Client: The target is a bacterial (S)-ureidoglycine aminohydrolase cupin domain-containing protein.

Target sequence: MSYDPSIRVIKASEHDALPWERIPAPEGDPRPPEDEVVAFRSGDGRFSFGLWRRDAETGPMNLPYHEIAVIIEGEVEVTEEDGTVHRIGPGDVLITPKGSRATWRALSPVKKFWAVYKEA

Starting minibinder: ELLVSRENMRKALKRYMDKEEYRKLPEDEVFLELALKYRRFSSDESLKVIRELVKEIKEEQKQ

Here is the predicted structure of the unmutated complex.
């Protein structure tokens, strides 16, 4: 795919019409599916950005890459291994460096922006 | 505790790994892409299994 430096805008009003990919839970896992859009990948594949949404659920949050996320809709409690609880909601930024280990407890359906950097 | 069986995780991963866009990628990049997709289904143990399965499936594809 050739590189295209054109400026792109994803309007807040257009989120529902994006080409969401539904990612079902693996067979045997009762948790709800995720929806994801990857809106950008850098040419070397190390940087990507997109949107994500999912119904309320609780599960592990163990990241083998660096992620920042901005909550657009919903509320989440992120609990670290030492018991520290972060409550996050719309407009809040979640920063999860590579190797972060926590529990994600969504109190509602959640929609977020996410950006990921994958080290070599 | 609910554990996704190794066999069921393999099925999930193969759905993506058999696609041309994944077949072109090095093993570590495939692992990171699939970890991105499955991060909310994954415990530490599950991520280890995902890494092992990606390696196994990639090796099968070299035949």

Consultant: All structures and binding changes here are computed predictions, unconfirmed by measurement.

Client: Is the A35S/F41D mutant predicted to be affinity-enhancing, affinity-reducing or neutral?

Consultant: Affinity-reducing, so the starting design stays. Binder Ala35 originally rests against target Pro64, and binder Phe41 against target Ala25, Pro26 and Arg31. The mutant cannot be placed reliably. Polar replacements probably suit these contacts poorly, but neither can be blamed individually.

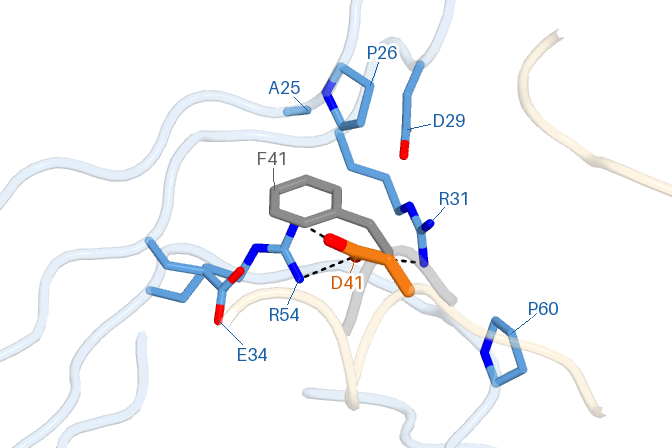
F41D, with the old side chain gray and the new one orange, near target Ala25, Pro26 and Arg31 in blue. Dashes in these pictures mark polar contacts in a single prediction; only those that persist from model to model count as bonds in the text.

Client: Summarise the predicted consequence of E33Y with L36P.

Consultant: Reduced binding; both are dropped. Binder Glu33 forms salt bridges with target Arg41 and Lys118, while binder Leu36 lies against target Tyr65 and Trp114. The mutant's placement is uncertain, but tyrosine removes the charge and proline may disrupt the helix.

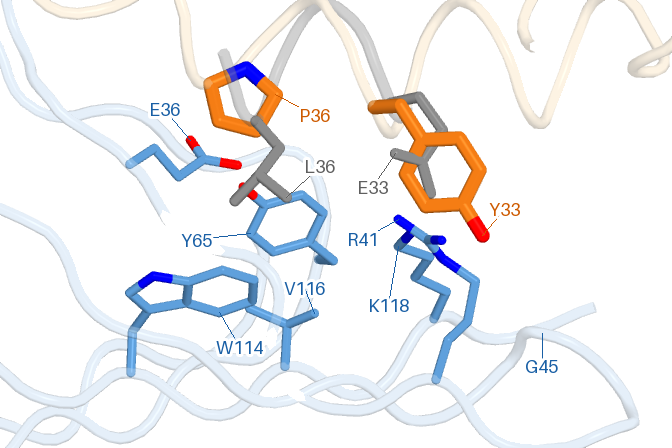
E33Y and L36P, with target Arg41, Tyr65, Trp114 and Lys118.

Client: Is L32Y/R39Q/S43D deleterious to binding?

Consultant: No, it is predicted to be neutral, and is not kept. Binder Tyr32 retains leucine's contacts with target Pro64 and Lys118. Binder Gln39 trades arginine's salt bridges to target Glu36 and Glu67 for a hydrogen bond to the target's Asn62 backbone, while removing a positive charge near target Lys112. Binder Asp43 only grazes target Pro60, where serine sat closely. Gains and losses may cancel.

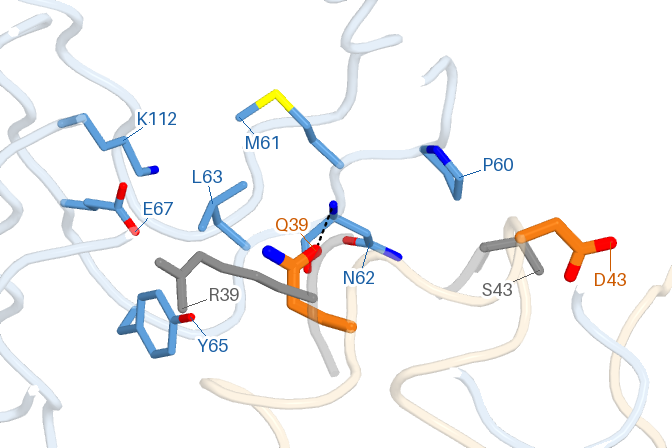
R39Q and S43D, with target Pro60, Asn62, Glu67 and Lys112.

Client: Will K37R/Y38Q/S43T let the binder engage the target more strongly?

Consultant: No, less strongly by prediction, so the start stands. Binder Lys37 pairs with target Glu21, binder Tyr38 covers target Ile23 and Pro26, and binder Ser43 meets target Pro60. Losing the aromatic ring could matter, but no dependable complex emerges to show it.

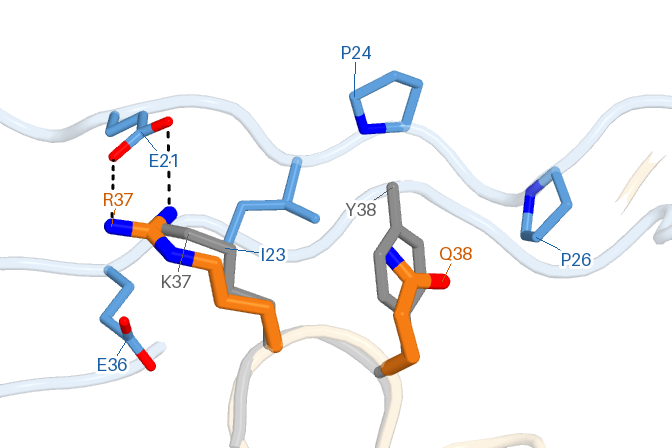
K37R and Y38Q, with target Glu21, Ile23 and Pro26.

Client: How would you classify V4Y?

Consultant: As affinity-reducing in the prediction, so it is discarded. Binder Val4, in the loop before the first helix, nestles against target Pro26 and Asp29. Tyrosine may be too bulky there, though the mutant's arrangement is unclear.

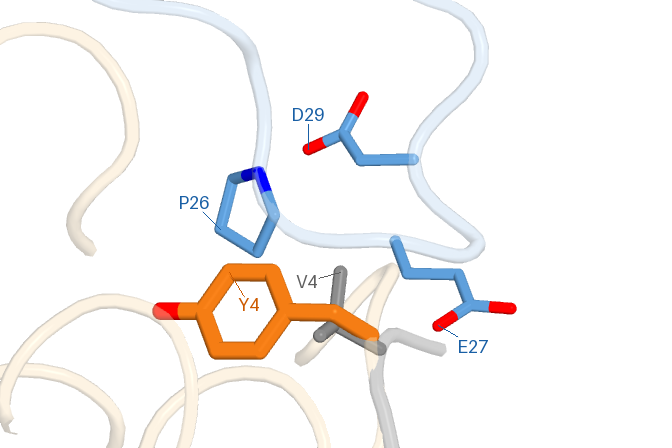
V4Y, with target Pro26, Glu27 and Asp29.

Client: Summarise what R40T does to binding.

Consultant: Enhanced binding is predicted, making this the best design so far. The binder's loop residue Arg40 lies against target Trp52, Arg54, Met61 and Trp104, close to positively charged Lys112. Threonine gives up that packing and hydrogen-bonds to target Arg54. A small, neutral hydroxyl group plausibly suits these basic surroundings better.

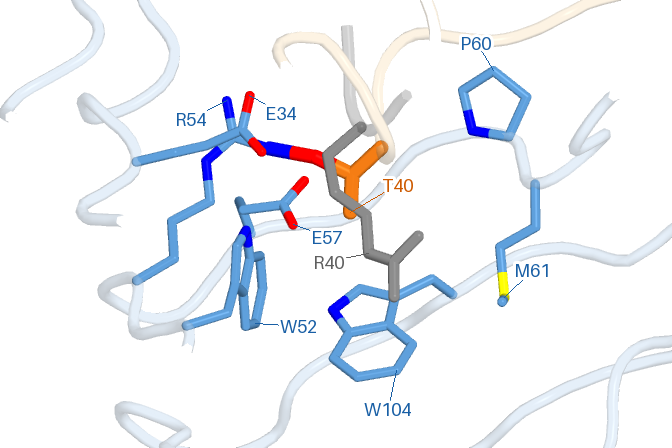
R40T, with target Trp52, Arg54, Met61 and Trp104.

Client: Is F31L deleterious?

Consultant: Yes, it is predicted to be, so Phe31 stays. Its ring, on the binder's third helix, leans on target Pro64, whereas leucine finds no lasting contact. Small gains elsewhere apparently cannot replace that aromatic packing.

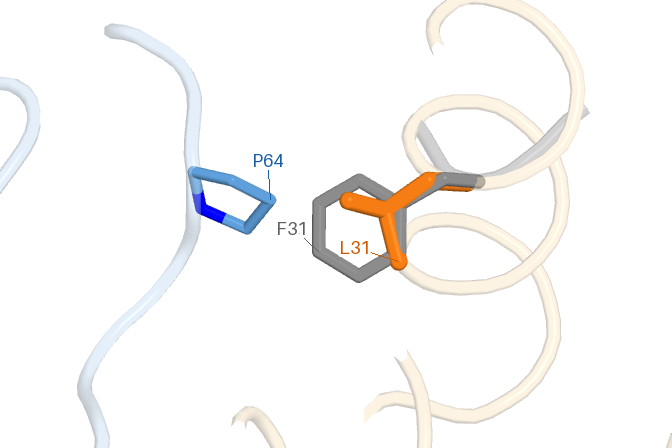
F31L, with target Pro64.

Client: Will P26S/L36V/S42N make the binder engage more strongly?

Consultant: Yes, more strongly as modelled, and all three carry forward. Binder Val36 keeps leucine's contact with target Tyr65 and meets Lys118 instead of Trp114. Binder Asn42 preserves serine's backbone hydrogen bond with target Asn62 and adds packing against Leu63. Binder position 26 has no persistent contact either way. The added packing may help, but no replacement is isolated.

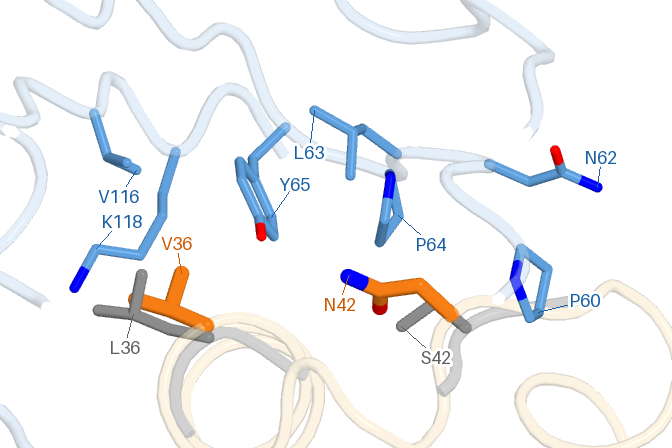
L36V and S42N, with target Asn62, Leu63, Tyr65 and Lys118.

Client: Classify the T40S mutant.

Consultant: Neutral for predicted affinity, so binder Thr40 remains. Serine loses contact with target Pro26 but keeps the hydrogen bonds to target Arg31 and Arg54, suggesting that threonine's methyl group contributes little.

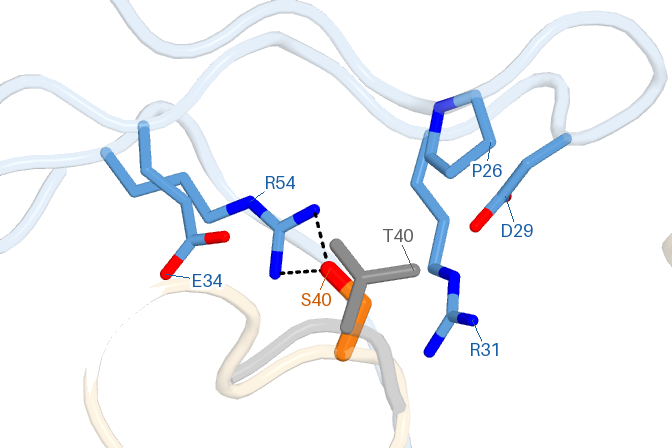
T40S, with target Pro26, Arg31 and Arg54.

Client: What is the binding consequence of M9I with I50M?

Consultant: Enhanced binding, as computed; this becomes the best design so far. Neither helical position steadily touches the target just before or after the change. Binder Thr40 gains a hydrogen bond and packing with target Asp29, so the effect may be indirect, but the contacts do not really explain it.

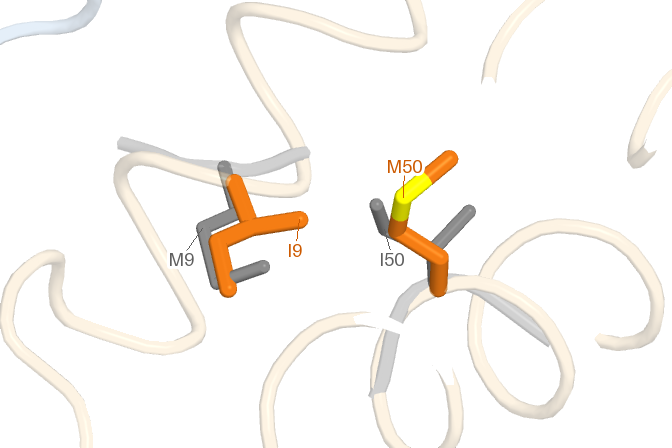
M9I and I50M, with no target residue near enough to draw.

Client: Is N42L deleterious to binding?

Consultant: No; it is predicted to be advantageous, and is kept. In the binder's loop, Leu42 retains the backbone hydrogen bond with target Asn62 and the contact with Leu63, and also reaches target Met61. A hydrophobic side chain probably matches these nonpolar neighbours better than an amide does.

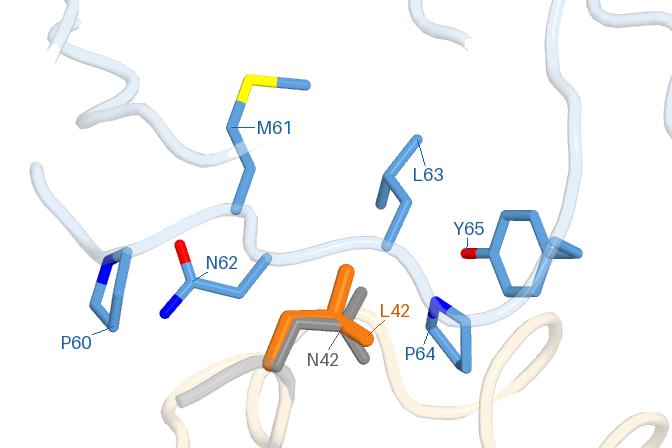
N42L, with target Met61, Asn62 and Leu63.

Client: Will R15S let the binder hold the target more strongly?

Consultant: No, weaker binding is expected, so Arg15 stays. From the binder's first helix it reaches target Pro24, while serine, presumably too short, makes no stable contact. Binder Thr40 also loses its hydrogen bond to target Asp29.

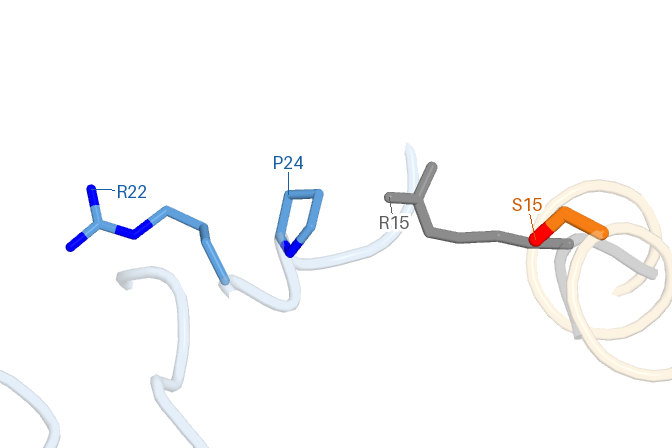
R15S, with target Arg22 and Pro24.

Client: Classify the V36Y/K37R/L47A mutant.

Consultant: Strongly affinity-reducing in the prediction, and not kept. Binder Tyr36 loses valine's contact with target Trp114, although it hydrogen-bonds to target Glu67. Binder Arg37 keeps lysine's salt bridge to target Glu21 but not to Glu36. Binder Ala47 gives up leucine's packing against target Asn62 and Pro64. Any of these could contribute.

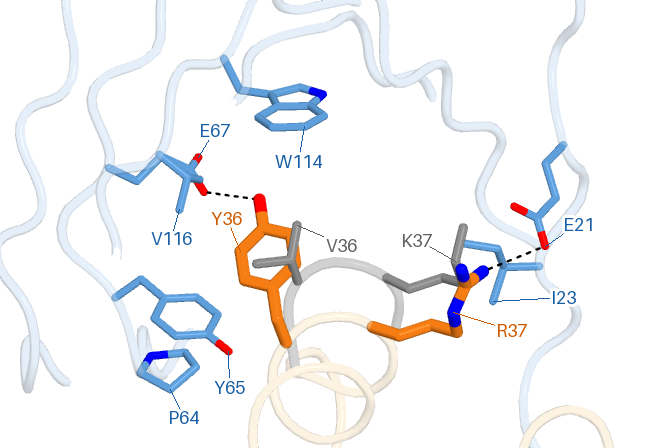
V36Y and K37R, with target Glu21, Tyr65, Glu67 and Trp114.

Client: Summarise the consequence of N8K with K37M.

Consultant: Reduced binding is predicted, so both are dropped. Binder Lys8 loses asparagine's hydrogen bond to the target's Glu27 backbone, and binder Lys11 loses its salt bridge to that residue. Binder Met37 still touches target Ile23 but cannot pair ionically with Glu21 or Glu36. These acidic residues seem to want their polar partners.

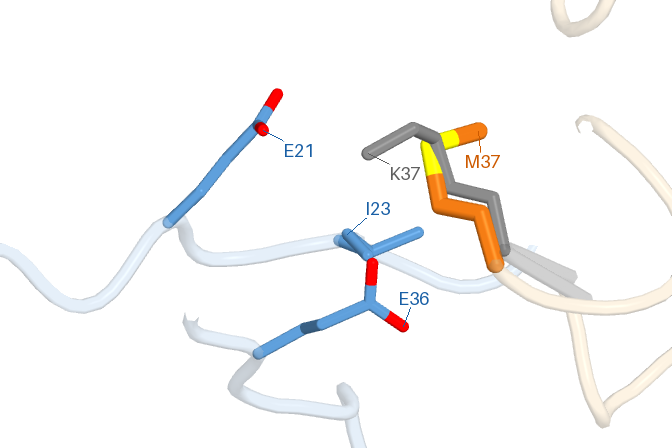
K37M, with target Glu21, Ile23 and Glu36.

Client: Is V36Y alone deleterious?

Consultant: Yes, severely, by prediction; valine stays. Binder Tyr36 still contacts target Tyr65, Trp114 and Val116, and even hydrogen-bonds to Trp114. However, binder Ala35 loses its hold on target Tyr65, and binder Thr40 a hydrogen bond to target Arg31. The large ring may displace its neighbours, which could also account for much of the V36Y/K37R/L47A loss.

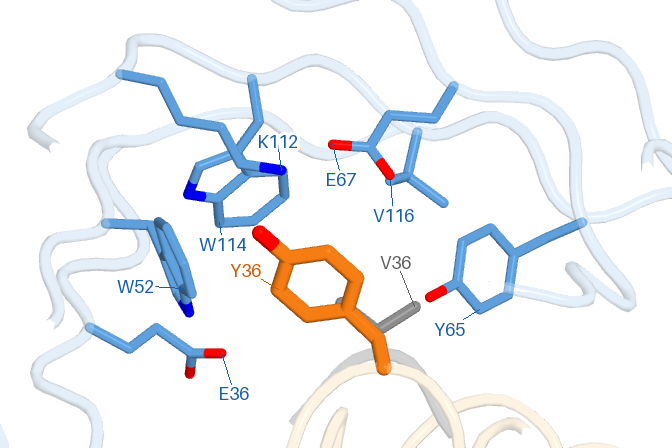
V36Y, with target Tyr65, Trp114 and Val116.

Client: Will F31P/A35I/S43Y give stronger engagement?

Consultant: No, far weaker engagement is predicted, and none is kept. Beforehand, binder Phe31, Ala35 and Ser43 meet target Pro64, Tyr65 and Pro60, respectively. The mutant has no trustworthy bound arrangement. Proline removes the aromatic ring and the larger side chains may crowd the surface, but their effects cannot be separated.

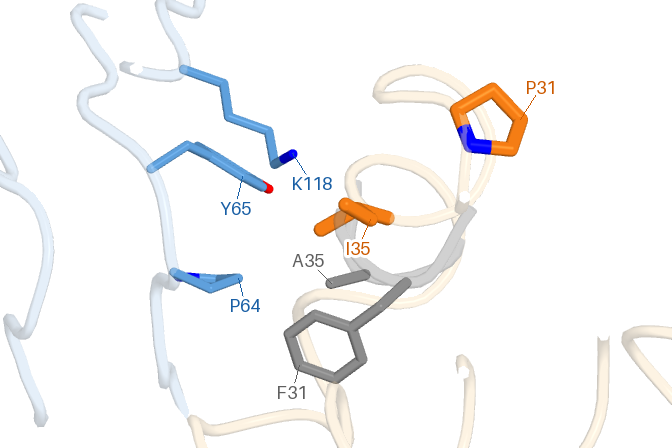
F31P and A35I, with target Pro64, Tyr65 and Lys118.

Client: Which design is best overall?

Consultant: The one carrying M9I, P26S, L36V, R40T, S42L and I50M relative to the start. It is predicted to bind far better, with a confidently modelled interface.

Final sequence: ELLVSRENIRKALKRYMDKEEYRKLSEDEVFLELAVKYRTFLSDESLKVMRELVKEIKEEQKQ

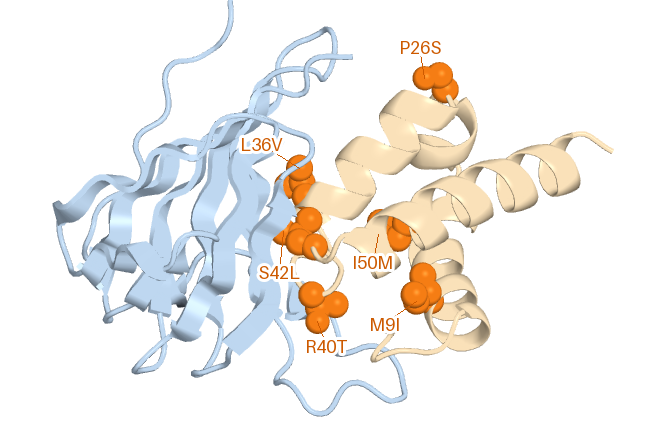
The final complex, with the target pale blue, the binder pale orange and the side chains that differ from the start as orange spheres.

Client: What does this target want from a binder?

Consultant: In the binder's loop, the predictions favor a small hydroxyl residue at 40, facing target Arg54, and leucine at 42, against target Met61 and Leu63. They favor an aromatic ring at binder 31 over target Pro64, compact nonpolar residues at binder 4 and 36, and arginine's reach at binder 15.

Less certainly, because the evidence comes from combined replacements, they favor keeping binder Glu33 opposite target Arg41 and Lys118, binder Lys37 opposite target Glu21 and Glu36, and binder Asn8 beside target Glu27. The same goes for the binder's small Ala35 and aromatic Tyr38 and Phe41.

They disfavor arginine at binder 40, tyrosine at 4 and especially at 36, and probably proline in the third helix.